# Design review: a minibinder for an ArsR family regulator

The target is an ArsR family transcriptional regulator from the Bacteroidota/Chlorobiota group: MSARPARLAVSDRTCVRPDSSADREAELQAVHRDALGNDHLVALSAYFTAASNETRLRMLYVLWRAGELCVCDLADLFEITQPAVSRHLKILREKAIVVARRDAQTLYYSVCTDNPFARLLVRLFEEQAASGVTLHLDGLTAPGDSPDA

The starting design is a helical minibinder of 93 residues: GMSPEEIFLSALYAFLASMFKEFAKEVPSVEDLILLGKALLEFLKAYFKMMIRQLEREGDKEQAERLKKAYEELSRRLRELMKEEIEKKKKKQ

Modelled complex:
Amino acid sequence: MSARPARLAVSDRTCVRPDSSADREAELQAVHRDALGNDHLVALSAYFTAASNETRLRMLYVLWRAGELCVCDLADLFEITQPAVSRHLKILREKAIVVARRDAQTLYYSVCTDNPFARLLVRLFEEQAASGVTLHLDGLTAPGDSPDA
Amino acid sequence: GMSPEEIFLSALYAFLASMFKEFAKEVPSVEDLILLGKALLEFLKAYFKMMIRQLEREGDKEQAERLKKAYEELSRRLRELMKEEIEKKKKKQ
């Protein structure tokens, strides 16, 4: 599991809390726990619906492998338009399965490991990679080695 | 022993089966459980489609065909498990 590019060293700030205190994190986790206990089916079905698309699953797998990528990298890798990539990422971002970080004019997306559903998907991808059922995507490289967009 | 492919497919099945069983204990109604089952079956289909398409692009037709057969078997097993859990839920109601 060699895994993550150096950019992911800042991944602890994924799904950033409004305040920096432990009180706020505990409050957010309590709200999350209450939501799962009261409406967990709606949330779970919505998570699986967002992930029940082969292109979105491939994007998640690639983001996990690369750590983070911008829209242009994904568009090149998947041979689709940047607006099409953005539409897929919006669906995933609305469910907090991915998170975006802005660096100047560029958005970089990564899997949001604060989301329990995203963590379960990552575990599945890890089992897949360890088992040798490997998805090899042409042109996939570490961040910074991406081909020109 | 099991091949690496069979190990992963068992993990994929276990992931979905455990998810369904865990939430069968928590959901309040049979209708909600059926809705979850449909979502999980669509996820299984999408996951297999992702793997099969990539293998076909790479020219590995033999592994792609094995995965197509595995999808039919795992889908059948998952549906059977879901039927059992739904029937347990109906009897509890």

The site is a hydrophobic stretch of target helices, including Leu44, Phe48, Leu57, Leu120 and Leu124, bordered by polar residues such as Glu54, Arg58 and Gln128. The binder lays its first two helices across it. None of these binders has been made or tested, so every structure and binding effect is a prediction.

## The aromatic residues and their neighbours

Trial 1 makes Y47L. The binder's Tyr47, on helix 2, rests against target Leu57, Leu124, Phe125 and Gln128, and hydrogen-bonds to Gln128. The predicted effect is to reduce binding sharply relative to the running best, here the starting design. The variant cannot be placed reliably on the target. Leucine is shorter and has no hydroxyl, so it probably neither fills the space nor satisfies Gln128.

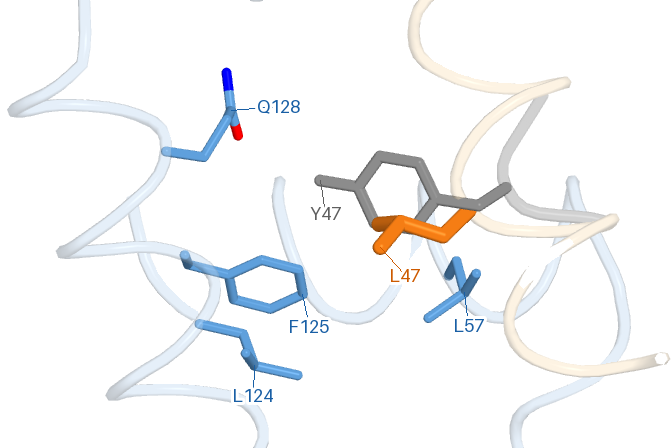
Y47L, with the old side chain in gray, the new one in orange, and target Leu57, Leu124, Phe125 and Gln128 in blue. Each close-up shows one of several predicted models, with close polar atoms joined by dashes; the discussion ignores those that don't recur across predictions.

Trial 2 combines P4D, F15S and F43M. On helix 1, Pro4 touches target Ser131, and Phe15 meets Phe48, Leu120 and Leu124. On helix 2, Phe43 sits among target Phe48, Ala51, Leu57, Leu121 and Leu124, its backbone hydrogen-bonded to Ser52. The variant is predicted to bind far less strongly than the running best. Its position is unresolved. Removing two rings from a hydrophobic interface is a plausible cause, but the mutations cannot be separated.

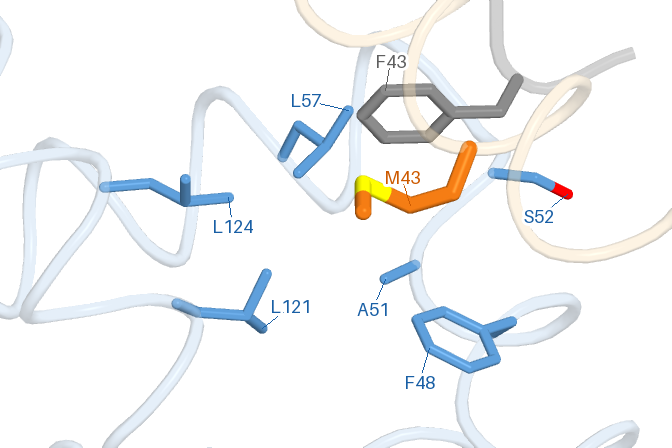
F43M among target Phe48, Ala51, Ser52, Leu57, Leu121 and Leu124.

Trial 3 makes M51F, at a helix 2 methionine that only grazes target Gln128, Val133 and Leu135. The variant is a worse predicted binder than the running best. Yet the ring lies against all three, and binder Arg57 gains a hydrogen bond to the target's Gly139 backbone. These added contacts do not explain the loss.

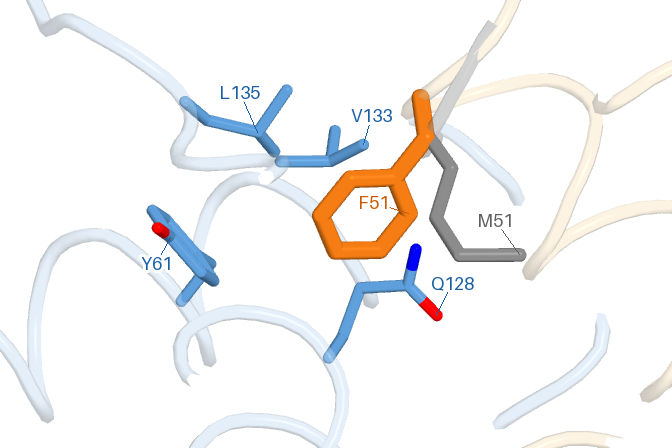
M51F near target Tyr61, Gln128, Val133 and Leu135, with the old binder overlaid on the new pose.

## The flanks of the hydrophobic patch

Trial 4 combines D32L, K49G and M82I. On helix 2, Asp32 brushes target Leu41 and Lys49 leans on Glu54, while Met82 on helix 3 has no lasting target contact. Predicted binding worsens greatly. No dependable complex emerges. Glycine tends to destabilize helices, which may contribute, although K49G is not tried alone.

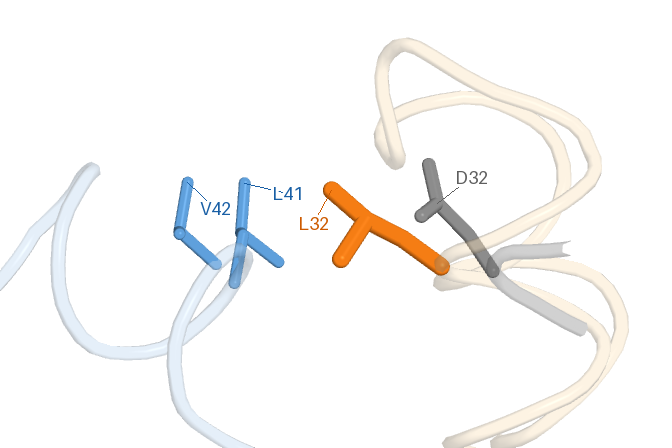
D32L beside target Leu41 and Val42.

Trial 5 makes F15L, replacing the ring that contacts target Phe48, Leu120 and Leu124. In the model the mutation seems to help, and the variant becomes the running best. Leu15 keeps Leu120 and Leu124, while the binder's adjacent Leu16 takes over Phe48. A smaller side chain that is still hydrophobic may let helix 1 settle more comfortably.

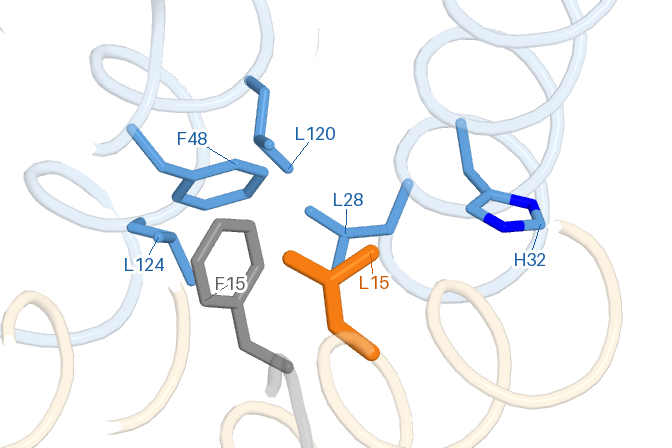
F15L with target Leu28, His32, Phe48, Leu120 and Leu124.

Trial 6 makes D32L alone, at an aspartate that now has no consistent target contact. The modelled complex seems more loosely bound than the running best. Leu32 reaches target Leu41, but the binder shifts. Helix 1 gains contacts with target Ser131 and Gly132, while Phe8 and Leu15 leave Leu124, and Leu16 leaves Phe48. The gains at the rim apparently fail to repay the lost central packing.

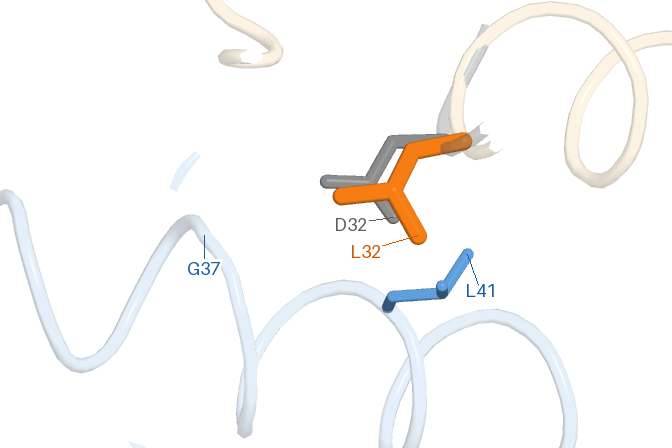
D32L near target Gly37 and Leu41, with the old binder overlaid on the new pose.

## The contact faces of the two helices

Trial 7 combines A39L, Y47I and M50F on helix 2. Ala39 touches target Ser45, and Met50 lies against Leu57, Arg58 and Leu135. Tyr47 retains its packing and hydrogen-bonds to both Gln128 and the Leu124 backbone. The mutations are predicted to reduce binding severely. The model finds no convincing placement. Losing tyrosine could be enough, given Y47L, but the two enlarged side chains may also matter.

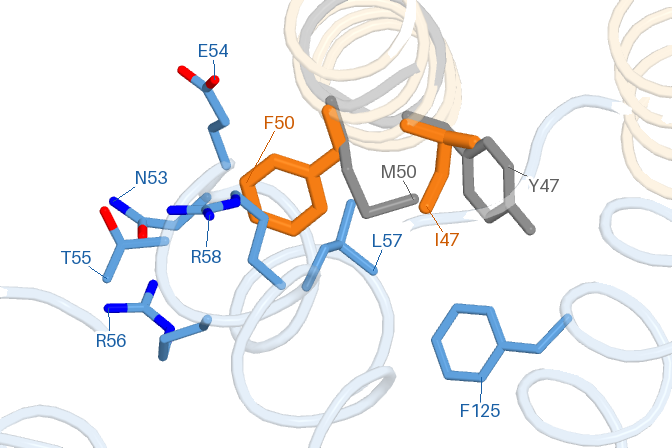
M50F and Y47I, overlaid on the earlier design's pose, with target Asn53 through Arg58 and Phe125.

Trial 8 combines L12A, M19E and R53H. On helix 1, Leu12 contacts target Leu124, and Met19 touches Phe48 and His32, with a backbone hydrogen bond to the latter. On helix 2, Arg53 forms a salt bridge with target Glu54. The variant is predicted to bind more strongly and becomes the running best.

Ala12 only skims Leu124, Glu19 lies against Leu120, and His53 hydrogen-bonds to Glu54. The binder shifts, bringing Pro4, Ile7 and Ala11 onto target Gly132, Ser131 and Glu127, while contacts with His32, and Leu16's with Phe48, disappear. The reseating of helix 1 may explain the gain, but no single mutation can be credited.

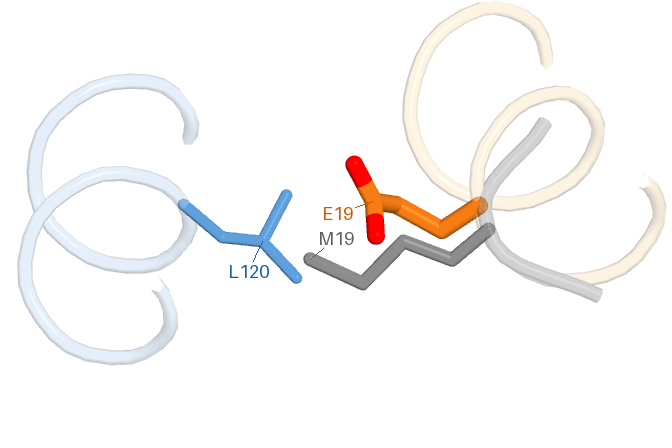
M19E beside target Leu120, with the old binder overlaid on the new pose.

Trial 9 makes M51I, where methionine now rests on target Gln128 and Leu135. The variant is about as good a predicted binder as the running best, which stays in place. Ile51 keeps only Gln128, suggesting that this position's contact with Leu135 is dispensable.

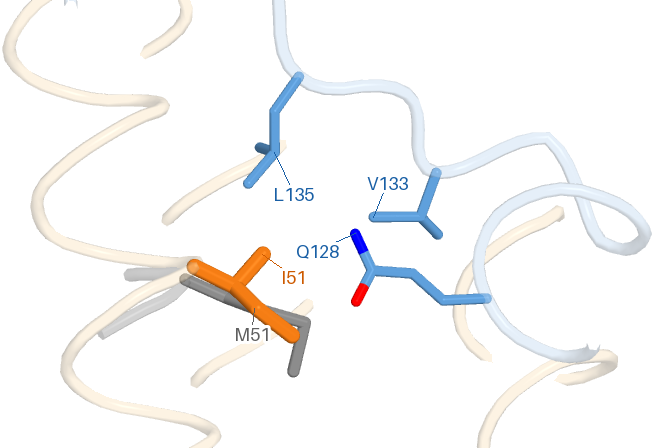
M51I with target Gln128, Val133 and Leu135.

## The polar border from Ser52 to Glu127

Trial 10 combines A12L, L15Q and A46V. Ala12 is at the fringe of target Leu124, Leu15 meets Arg123 and Leu124, and Ala46 on helix 2 touches Ser52. Predicted binding worsens by a wide margin. Leu12 regains Leu124 and Val46 keeps Ser52, while Gln15 hydrogen-bonds to Arg123 but leaves Leu124. Despite some gains along helix 2, Pro4, Ile7 and Ala11 lose their contacts. Either helix 1 mutation might unseat that helix, and valine's modest helix propensity could add to the cost.

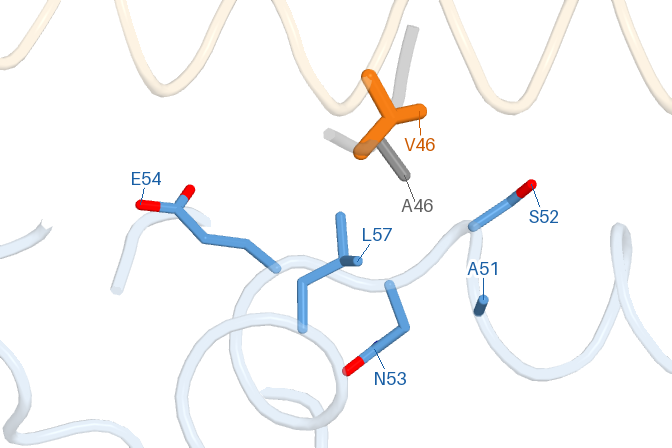
A46V with target Ala51, Ser52, Asn53, Glu54 and Leu57.

Trial 11 combines A11N, A46Y and E58L. Ala11 touches target Glu127, Ala46 touches Ser52, and Glu58 on helix 2 rests on His136 and hydrogen-bonds to its backbone. The set seems to do little to predicted binding and is not kept. Asn11 hydrogen-bonds to Glu127, Tyr46 spreads over Ser52, Asn53 and Glu54, and Leu58 lets go of the target. Gains and losses may cancel.

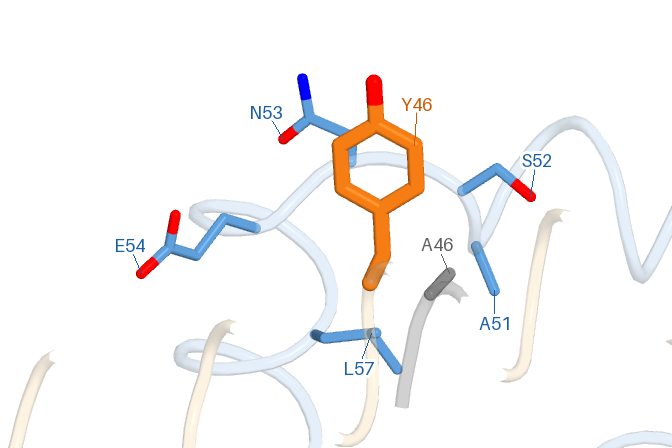
A46Y with target Ala51, Ser52, Asn53, Glu54 and Leu57.

Trial 12 combines A11H, A39I and H53Y. Ala11 contacts target Glu127, Ala39 now contacts Phe48, and His53 hydrogen-bonds to Glu54. The predicted complex seems more loosely bound than the running best. His11 hydrogen-bonds to Glu127 and Ile39 adds Ser45, but Tyr53 abandons Glu54 and merely brushes Arg58 and Thr141. Binder Phe43 loses Phe117 and its backbone bond to Ser52, so the mutations may jointly disturb helix 2.

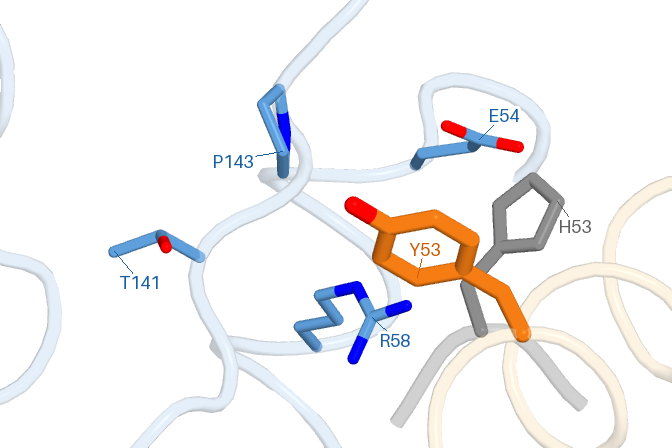
H53Y with target Glu54, Arg58, Thr141 and Pro143.

Trial 13 combines L15F, D32L and H53R. Leu15 lies on target Arg123 and Leu124, Asp32 now touches Leu41, and His53 pairs with Glu54. The computed effect is to reduce binding. Phe15 adds Leu120 and Arg53 restores the salt bridge, while Leu32 hardly reaches Leu41. Binder Phe8 loses Leu124, Glu19 loses Leu120, and Phe43 loses its bond to Ser52. The result fits the earlier single mutations at 15 and 32, leaving the effect of H53R unknown.

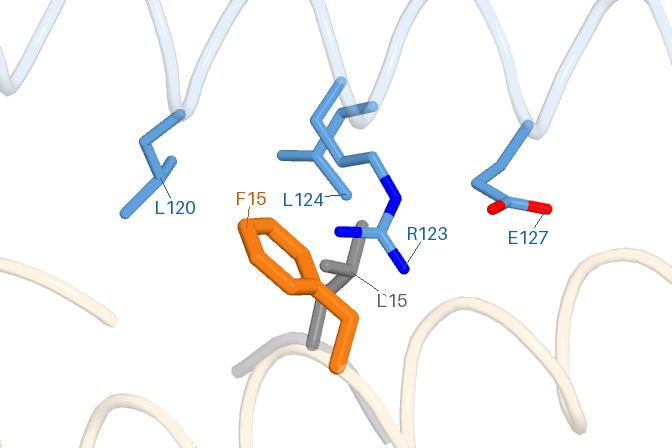
L15F with target Leu120, Arg123, Leu124 and Glu127.

## The middle of helix 2 and the His40 edge

Trial 14 makes A46L, at the alanine facing target Ser52. The variant is expected to bind less strongly than the running best. Leu46 also reaches Asn53, Glu54 and Leu57, and binder Glu19 gains a salt bridge to Arg123. However, Phe43 loses Phe117 and its Ser52 bond, and Leu36 leaves Leu41. Leucine may disturb the seating of helix 2, though size alone is a poor explanation, since the variant carrying Tyr46 holds level.

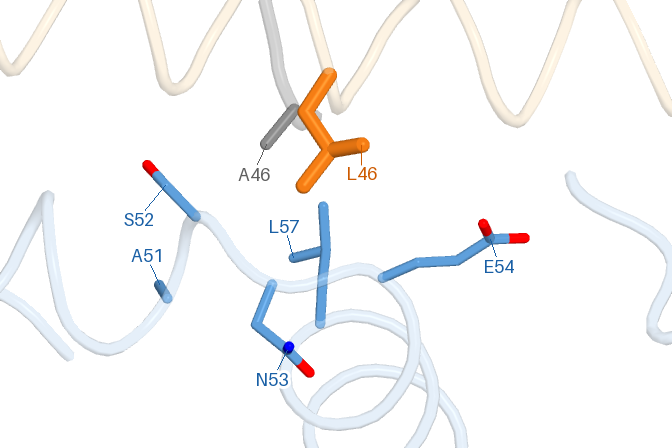
A46L with target Ala51, Ser52, Asn53, Glu54 and Leu57.

Trial 15 makes M50R, where methionine lies against target Leu57 and Arg58. The variant is a far worse predicted binder than the running best. Arg50 touches Glu54 but leaves Leu57 and sits close to the positively charged Arg58. The binder shifts, losing contacts with target His40, Leu41 and Phe48. Charge repulsion and lost hydrophobic packing are the likely causes.

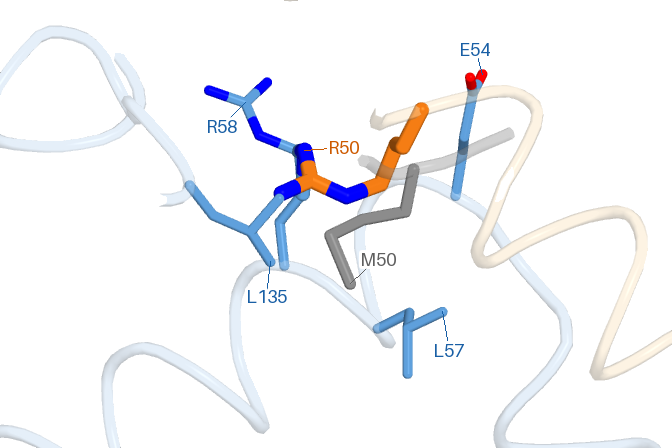
M50R with target Glu54, Leu57, Arg58 and Leu135.

Trial 16 makes E26T, at a helix 1 glutamate that hydrogen-bonds to target His40. Predicted binding roughly holds, and the running best is unchanged. Thr26 makes no persistent contact. The lost bond probably contributes little, as is common at an edge where water competes.

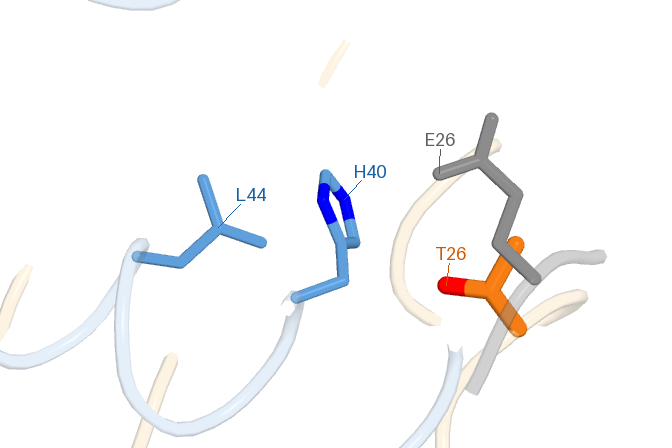
E26T near target His40 and Leu44.

## The design and the target's preferences

The best design overall comes from trial 8 and carries L12A, F15L, M19E and R53H. Its interface is modelled with confidence, and it is predicted to bind far better than the start.

Its sequence is: GMSPEEIFLSAAYALLASEFKEFAKEVPSVEDLILLGKALLEFLKAYFKMMIHQLEREGDKEQAERLKKAYEELSRRLRELMKEEIEKKKKKQ

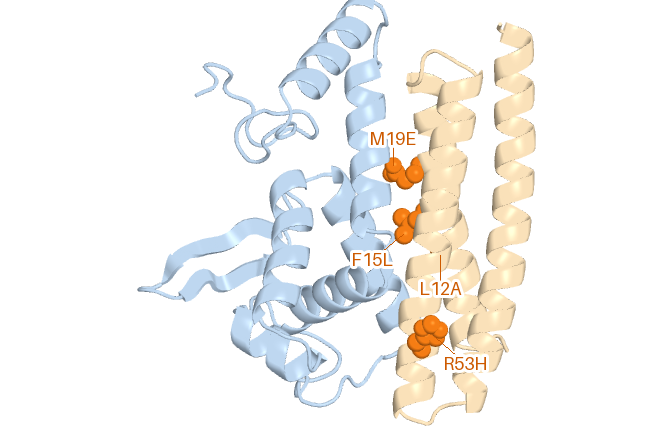
The final complex, with the target in pale blue, the binder in pale orange, and side chains that differ from the start as orange spheres.

The predictions favor a hydrophobic centre on helix 2. Tyr47 supplies a ring for target Leu57, Leu121, Leu124 and Phe125, and a hydroxyl for Gln128. Phe43 fills the space beside Phe48, although its replacement is never isolated. Position 50 suits an uncharged, flexible residue such as methionine, and position 51 accepts methionine or isoleucine. Binder Phe23, Leu36 and Leu40 extend the packing over target Leu41, Leu44 and Phe48.

On helix 1, the predictions favor leucine over phenylalanine at 15, with Phe8 resting on target Leu124. Ala12, Glu19 and His53 are supported as a set, while the hydrogen bond from Glu26 appears optional.

The models argue against replacing Tyr47 with an aliphatic residue, putting positive charge at 50 beside target Arg58, and using leucine at 32 or 46 or phenylalanine at 51. They favor keeping the central packing intact over adding contacts at the rim.